The target was a bacterial kinase, or possibly one domain of it. The site was the exposed face of one helix together with nearby loops, a small hydrophobic patch bordered by charged side chains.

Target sequence: MSGVILYGPPASGKDTVTAELAKVDDRFVLLPRLKSGSGRTAGYRIVSEAEIDELRTRGKILYENRRYGATYALDRDSLIRALTTSIPVLHLGQLAGIEAVRQGFPDECWLTVSLWCPRNIAAERIASRDTNDDEARLRAWDATERITSDLTINTANVSARDAALQIESALDHLCTATA

Starting binder sequence: QSLREALRLLDEAANIADNEAYRNFAKVFRKFLQGRVTRSILLRYLEVVAENADTEEARELFERLAELIAEGRFDEAASAFLDFLREARRRARQ

In silico complex, binder last:
Amino acid sequence: MSGVILYGPPASGKDTVTAELAKVDDRFVLLPRLKSGSGRTAGYRIVSEAEIDELRTRGKILYENRRYGATYALDRDSLIRALTTSIPVLHLGQLAGIEAVRQGFPDECWLTVSLWCPRNIAAERIASRDTNDDEARLRAWDATERITSDLTINTANVSARDAALQIESALDHLCTATA
Amino acid sequence: QSLREALRLLDEAANIADNEAYRNFAKVFRKFLQGRVTRSILLRYLEVVAENADTEEARELFERLAELIAEGRFDEAASAFLDFLREARRRARQ
């Protein structure tokens, strides 16, 4: 089985590339993280803090982090189920989360992809969304550290469709190991 | 051959399964036999299914299936699953 980890700051194109991946091969499916607390609900499985506490007590949290009064978690059982039905696509923003996935599922084939664009392009993309959170998104962009990954794509120079094709090809190369 | 027999037994099990958990397991086991799911993931999936089983009998079945699959005894695992479903169906009709 195989999975894709998309890593990158806000406005790096994670959502757009994920959508294009699903068009290339419908086995690519976003695995939504658990979220407890205030803020955006789209793209998450909304749960209570008590539900996260129970999962943590049972050893079912693969990785969690807390930002702006909200807790985000990747639960082990959801990833197990996703690996039986799809090629899960994970959106992660911390190296520790990538390590938790690789260490927790060492027999699976994981492609880690860094999506980046120059800061001025990110600022333009954030501004073009015309939302009240431009400063917060740019601060999150600045706080996102560069990492070593299997594949790095500059989304200012590579379309989302071409990025998806590169990811699909790189995953095939990584996961079809023959002698 | 043993793989063909396991697939045949599993198709029969899927046809008579009376709930979503049993049908879903049949699908995942089939994917494993087709090389689309690793043994590691299948065994972890069986742990999840056993933890969520409604009855002691179902929990014991899925634990036994995990043992058989870990030992590579796939046709025996498919047979044990099918036998369990047939017995459950018989009891439900009586």

All structures and outcomes here were computed, so the effects on binding, however reasonable they sound, remain unmeasured predictions.

The 94-residue minibinder mostly used its third helix, where I41, R44, Y45 and V48 covered the target's I80, L83, T84 and F105. At one end, binder T38 and S40 hydrogen-bonded to target E108 and D107; at the other, binder E51 paired with target K60. Each variant was compared with the parent sequence, meaning the best design up to that point.

K31R ranked higher than the starting design. The lysine, on the binder's second helix, had hydrogen-bonded to the backbone of target T84. Arginine kept that bond and also lay against T85, so its longer reach and flat guanidinium group probably covered more of the target helix's end. This became the parent sequence.

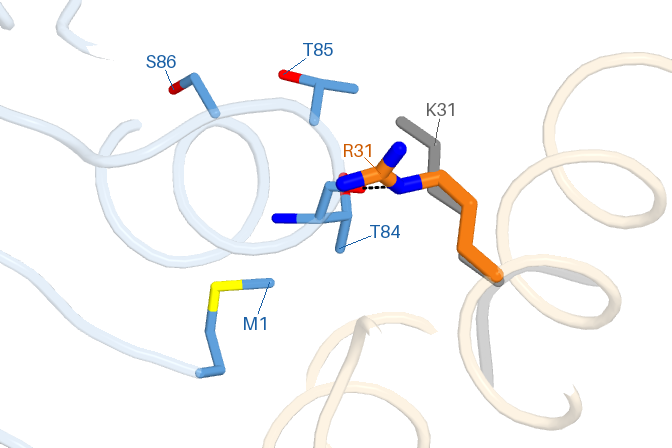
K31R near target M1, T84, T85 and S86, with the old side chain in gray, the new one in orange and target residues in blue. Each close-up shows one of several predicted models, with close polar atoms joined by dashes; the text follows the consensus of the predictions, so the two can differ.

D75R made no real difference to the score. Neither residue at this position in the binder's fifth helix had a lasting contact with the target, which may be why even a charge reversal went unnoticed. The parent sequence was retained.

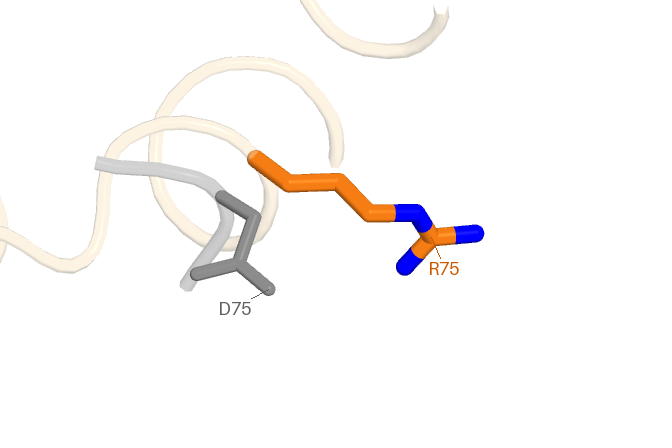
D75R, with no target residue near enough to draw.

The combination of R39K, I41V and R44L, all in the third helix, was superior by the score. Position 39 stayed out of contact. V41 still rested on target L83 and E108, though it gave up isoleucine's contact with F105. R44 had lain across I80 and F105 and hydrogen-bonded to the backbone of G104, but it also sat close to the target's positively charged R76. Leucine kept the hydrophobic contacts while shedding both the hydrogen bond and the like-charge pairing. Relief of that repulsion is a plausible explanation, although no replacement was tested separately. All three were carried forward, joining R31 in the parent sequence.

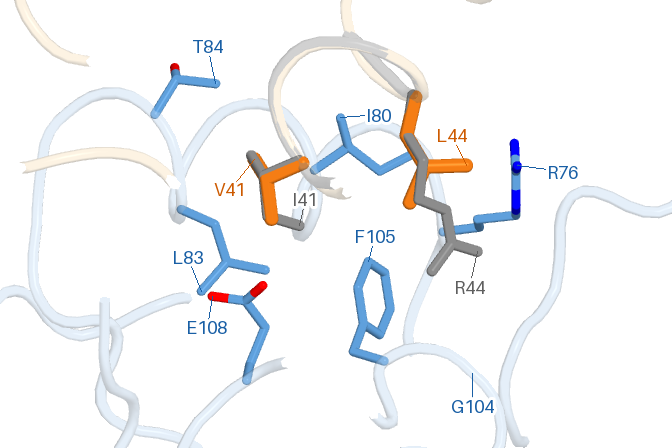
I41V and R44L among target R76, I80, L83, F105 and E108.

With I16V, A21E and E87R together, the predicted effect was neutral. These positions, in the binder's first, second and fifth helices, made no persistent target contact before or after. Binder Y45 picked up a contact with target R81 without any evident benefit, and the replacements were dropped.

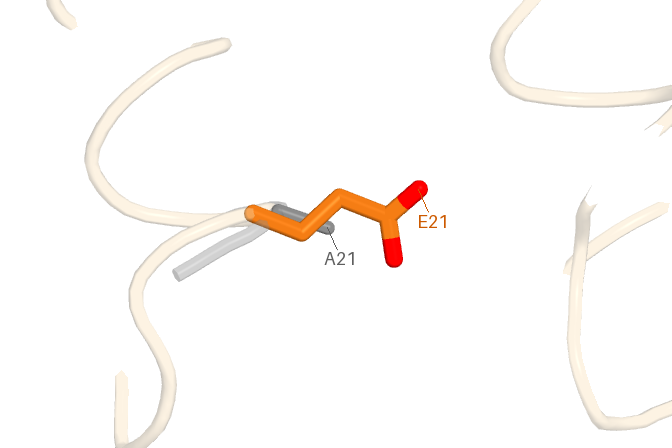
A21E, with no target residue within drawing range.

A variant carrying A26S, L46I and A88T ranked level with the parent sequence and was not kept. None of the three engaged the target, including position 46, despite its place on the main binding helix. Binder Y45 additionally touched target I80.

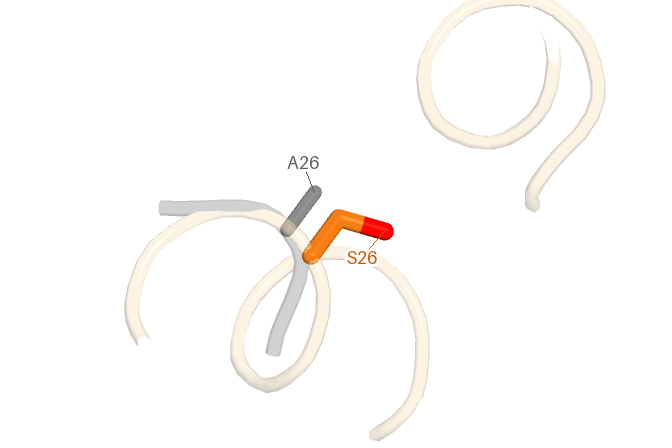
A26S, too far from the target for any of its residues to appear.

A26S and A88T, this time joined by R90G, left the score essentially unchanged. Glycine generally destabilizes a helix, but position 90 lay near the binder's C-terminus and, like the other two, away from the interface. The parent sequence stayed as it was.

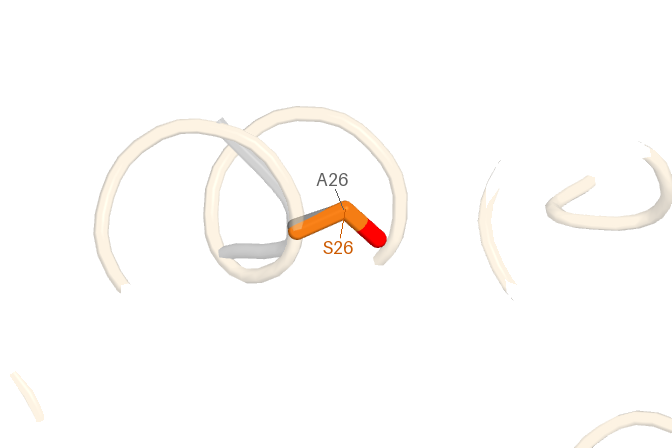
A26S, again with no target residue close enough to show.

T38H was strongly disfavored by the calculation. In the loop leading into the binder's third helix, threonine had both nestled against target E108 and hydrogen-bonded to it. Histidine did neither and only grazed M1. Binder S40 also lost its packing against D107, and V48 its contact with I80, although Y45 gained one there. The small hydroxyl side chain apparently held this end of the helix in a way the imidazole ring could not.

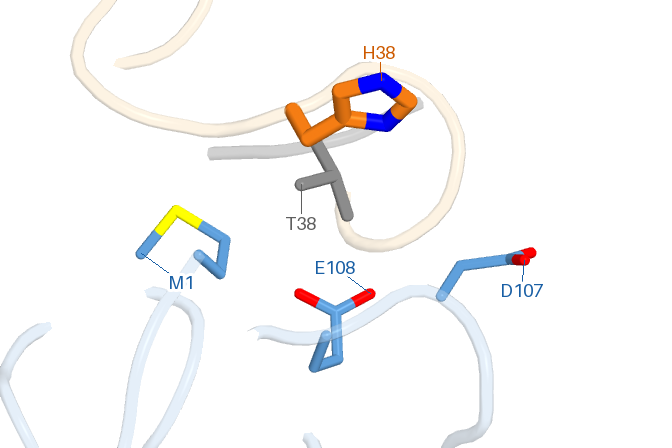
T38H beside target M1, D107 and E108.

The predicted effect of V41F, Y45L and E47Y was sharply negative, and no reliable binding arrangement emerged. In the parent sequence, V41 sat against target L83 and E108, Y45 covered T84, and E47 by now formed a salt bridge with R76. Phenylalanine may have crowded the valine's space, leucine offered less surface than tyrosine, and Y47 lacked the charge to pair with R76. Their separate contributions could not be resolved.

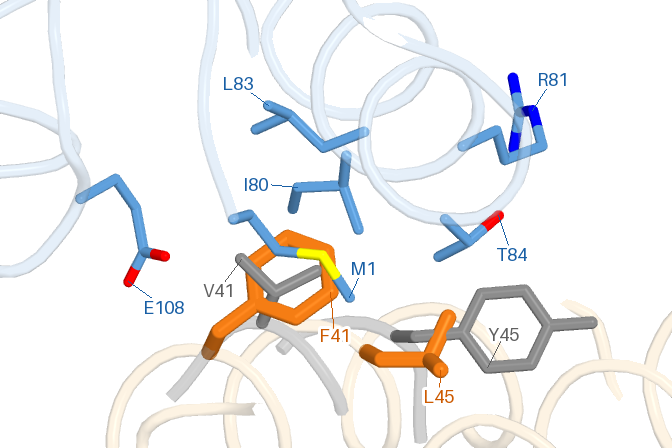
V41F and Y45L with target I80, R81, L83, T84 and E108.

Together, V37Y, Y45N and V48K ranked far lower, leaving the binder's placement uncertain. Loop residue V37 and helix residue Y45 had both leaned on target T84, while V48 lay against D77 and I80. The variant put a bulky ring in the loop and polar or charged groups at the two helix positions, which probably spoiled the hydrophobic fit.

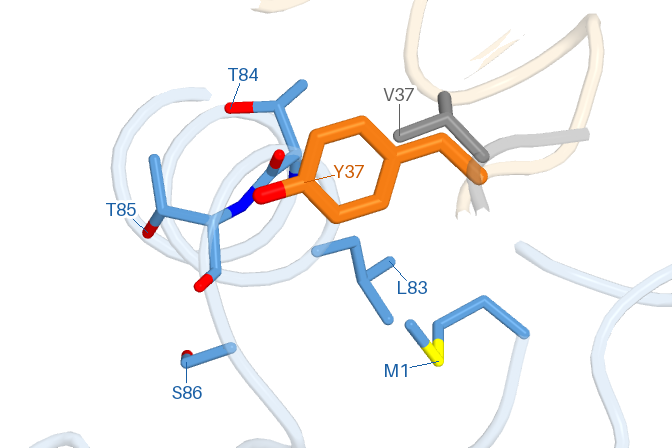
V37Y near target L83, T84 and T85, with the variant laid onto the earlier design's pose.

V37M, V41P and Y45N made a variant that was greatly inferior by the score and could not be docked with confidence. It altered the binder's contacts with target T84, L83 and E108 at once. Proline, which has no backbone amide hydrogen, may have disturbed the start of the third helix, and asparagine was a small, polar substitute for the ring over T84.

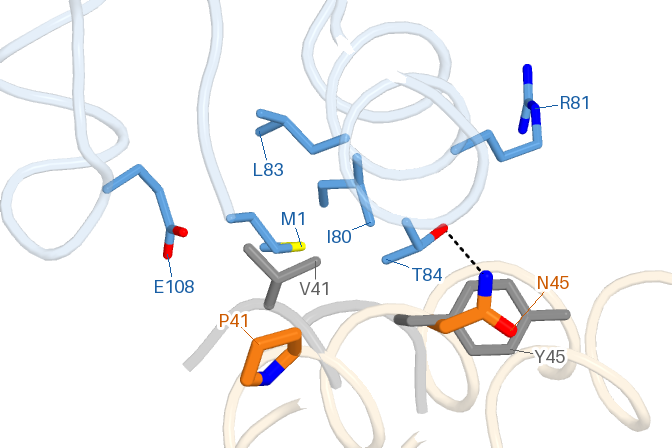
V41P and Y45N facing target I80, L83, T84 and E108.

The calculation heavily disfavored R31Q with E47Y and V48L, yielding no dependable complex. Glutamine can donate a hydrogen bond, but may have been too short to reproduce arginine's hold on target T84 and T85. Y47 again removed the charge partner of R76, and leucine added bulk where V48 had met D77 and I80. Any of these could have contributed.

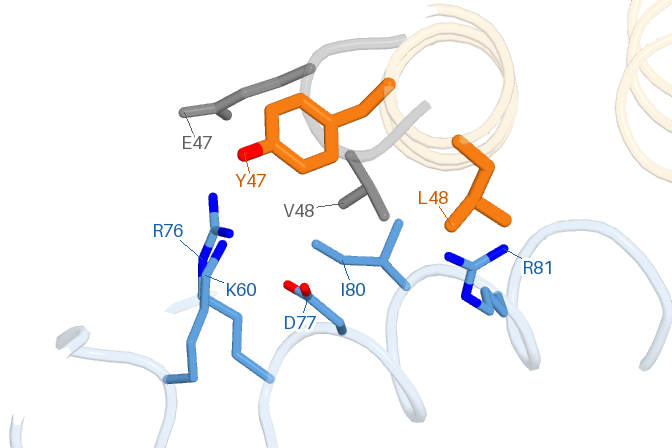
V48L and E47Y near target R76, D77 and I80, with the variant superimposed on the earlier design's pose.

L44Y on its own ranked much lower. Leucine had fitted against target I80 and F105, whereas with tyrosine the binder found no convincing position. Since the long but flexible arginine had been accommodated here in the starting design, the likely problem was the width and rigidity of the aromatic ring.

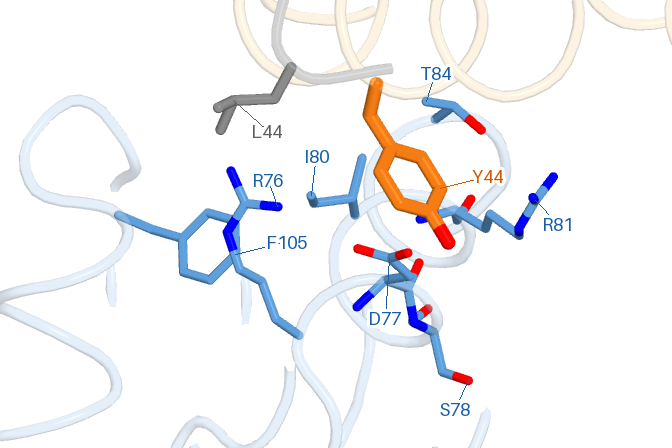
L44Y among target R76, I80, T84 and F105, with the variant placed in the earlier design's pose.

For R36E, L44S and E47D, the predicted effect was negative, though the complex still formed in the model. Loop position 36 only brushed target M1 with either residue. S44 kept contact with I80 but no longer reached F105, and D47, one methylene shorter than glutamate, lost the salt bridge to R76. Binder S40 also lost its hydrogen bond to D107, while Y45 gained contact with I80. The shorter side chains at 44 and 47 seemed the likeliest causes.

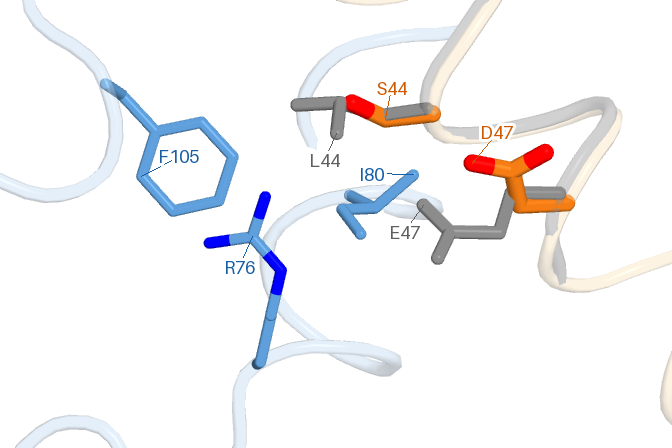
L44S and E47D opposite target R76, I80 and F105.

R36K was neither favored nor disfavored by the calculation. Lysine preserved the positive charge and the faint contact with target M1, so little changed at this edge of the interface. Arginine remained in the parent sequence.

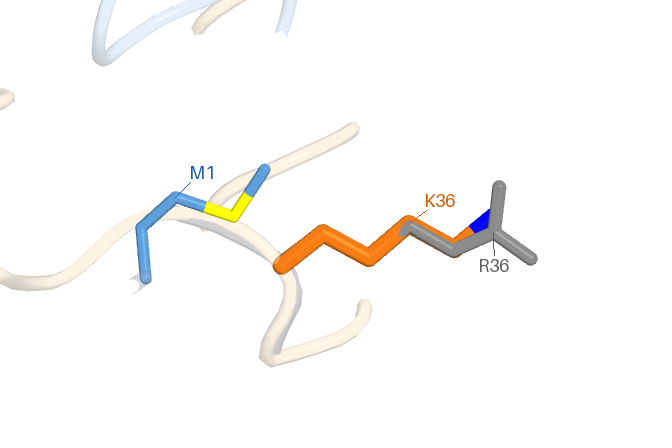
R36K next to target M1.

Combining R31H, Y45M and E47P gave a far inferior score and no trustworthy binding geometry. The replaced residues had supplied the binder's contacts with target T84 and T85 and its salt bridge to R76. Besides changing all of those, the variant put a proline in the middle of the main binding helix, where it could well have caused a kink.

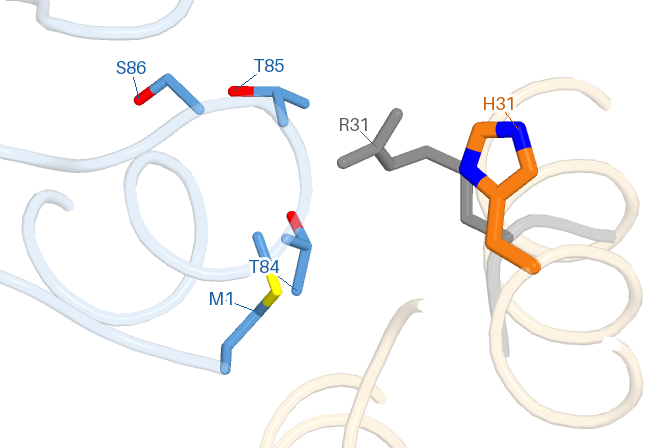
R31H near target M1, T84, T85 and S86.

R4E ranked about the same as the parent sequence and was not adopted. This charge reversal in the binder's first helix involved no sustained target contact with either side chain.

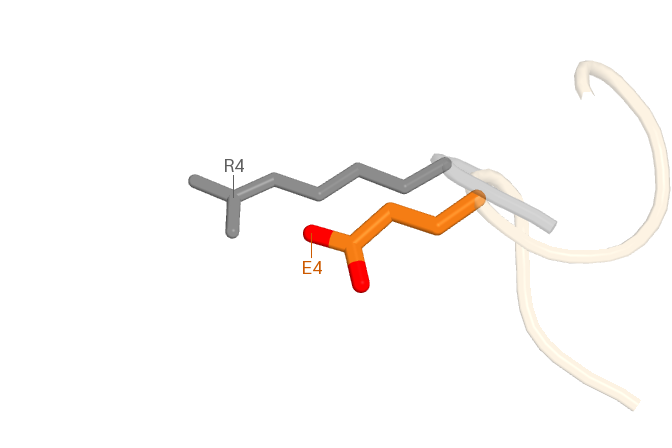
R4E, with no target residue nearby to draw.

R36M, L44H and E51V had a large negative predicted effect, with the binder's position left unresolved. R36 had hardly touched the target, so suspicion fell on the other two. Histidine put a rigid, polar ring where leucine had met target I80 and F105. Valine relieved E51's proximity to the similarly charged D77, but also removed the charge that paired with K60.

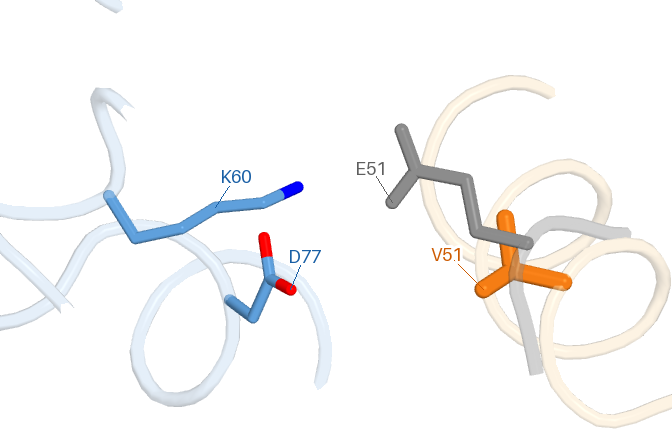
E51V near target K60 and D77, with the variant overlaid on the earlier design's pose.

The variant with L44Y, Y45W and E47A was markedly inferior by the score and had no credible bound arrangement. Tryptophan enlarged the ring over target T84, and alanine could not pair with R76. Because L44Y alone had already produced a similar loss, this revealed little about the other two replacements.

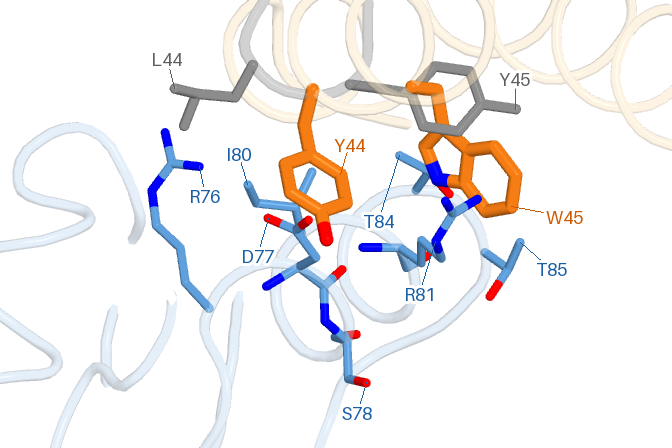
Y45W and L44Y near target I80, R81 and T84, with the variant set onto the earlier design's pose.

The best design overall carried K31R, R39K, I41V and R44L. It ranked far higher than the starting design, and its interface was predicted with confidence.

Final sequence: QSLREALRLLDEAANIADNEAYRNFAKVFRRFLQGRVTKSVLLLYLEVVAENADTEEARELFERLAELIAEGRFDEAASAFLDFLREARRRARQ

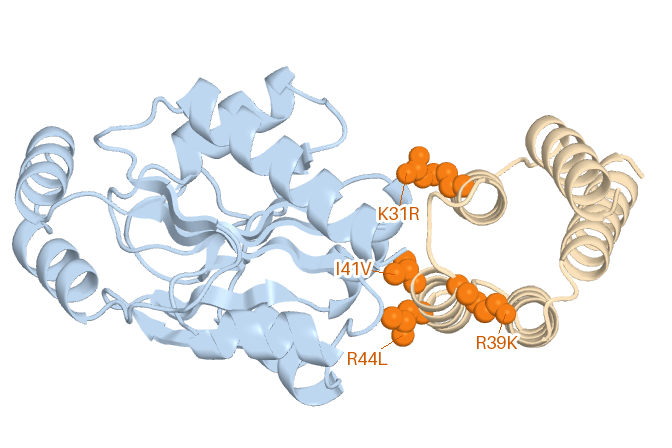
The final complex, with the target in pale blue, the binder in pale orange and the side chains that differ from the start as orange spheres.

Against this target, the predictions favored compact aliphatic side chains over the patch formed by I80, L83 and F105, supplied by binder V41, L44 and V48. Target T84 was surrounded by binder V28, V37 and Y45, with R31 hydrogen-bonding to its backbone and reaching T85. At the rim, the favored design used small hydroxyl residues, T38 and S40, against target E108 and D107, and glutamates at 47 and 51 against target R76 and K60.

The clearest things to avoid, each tested alone, were tyrosine at binder position 44 and histidine at 38. Combined replacements argued more tentatively against a positive charge near target R76, prolines in the binding helix, polar residues on the hydrophobic face, and shortening or neutralizing the glutamates. Replacements away from the interface made little predicted difference.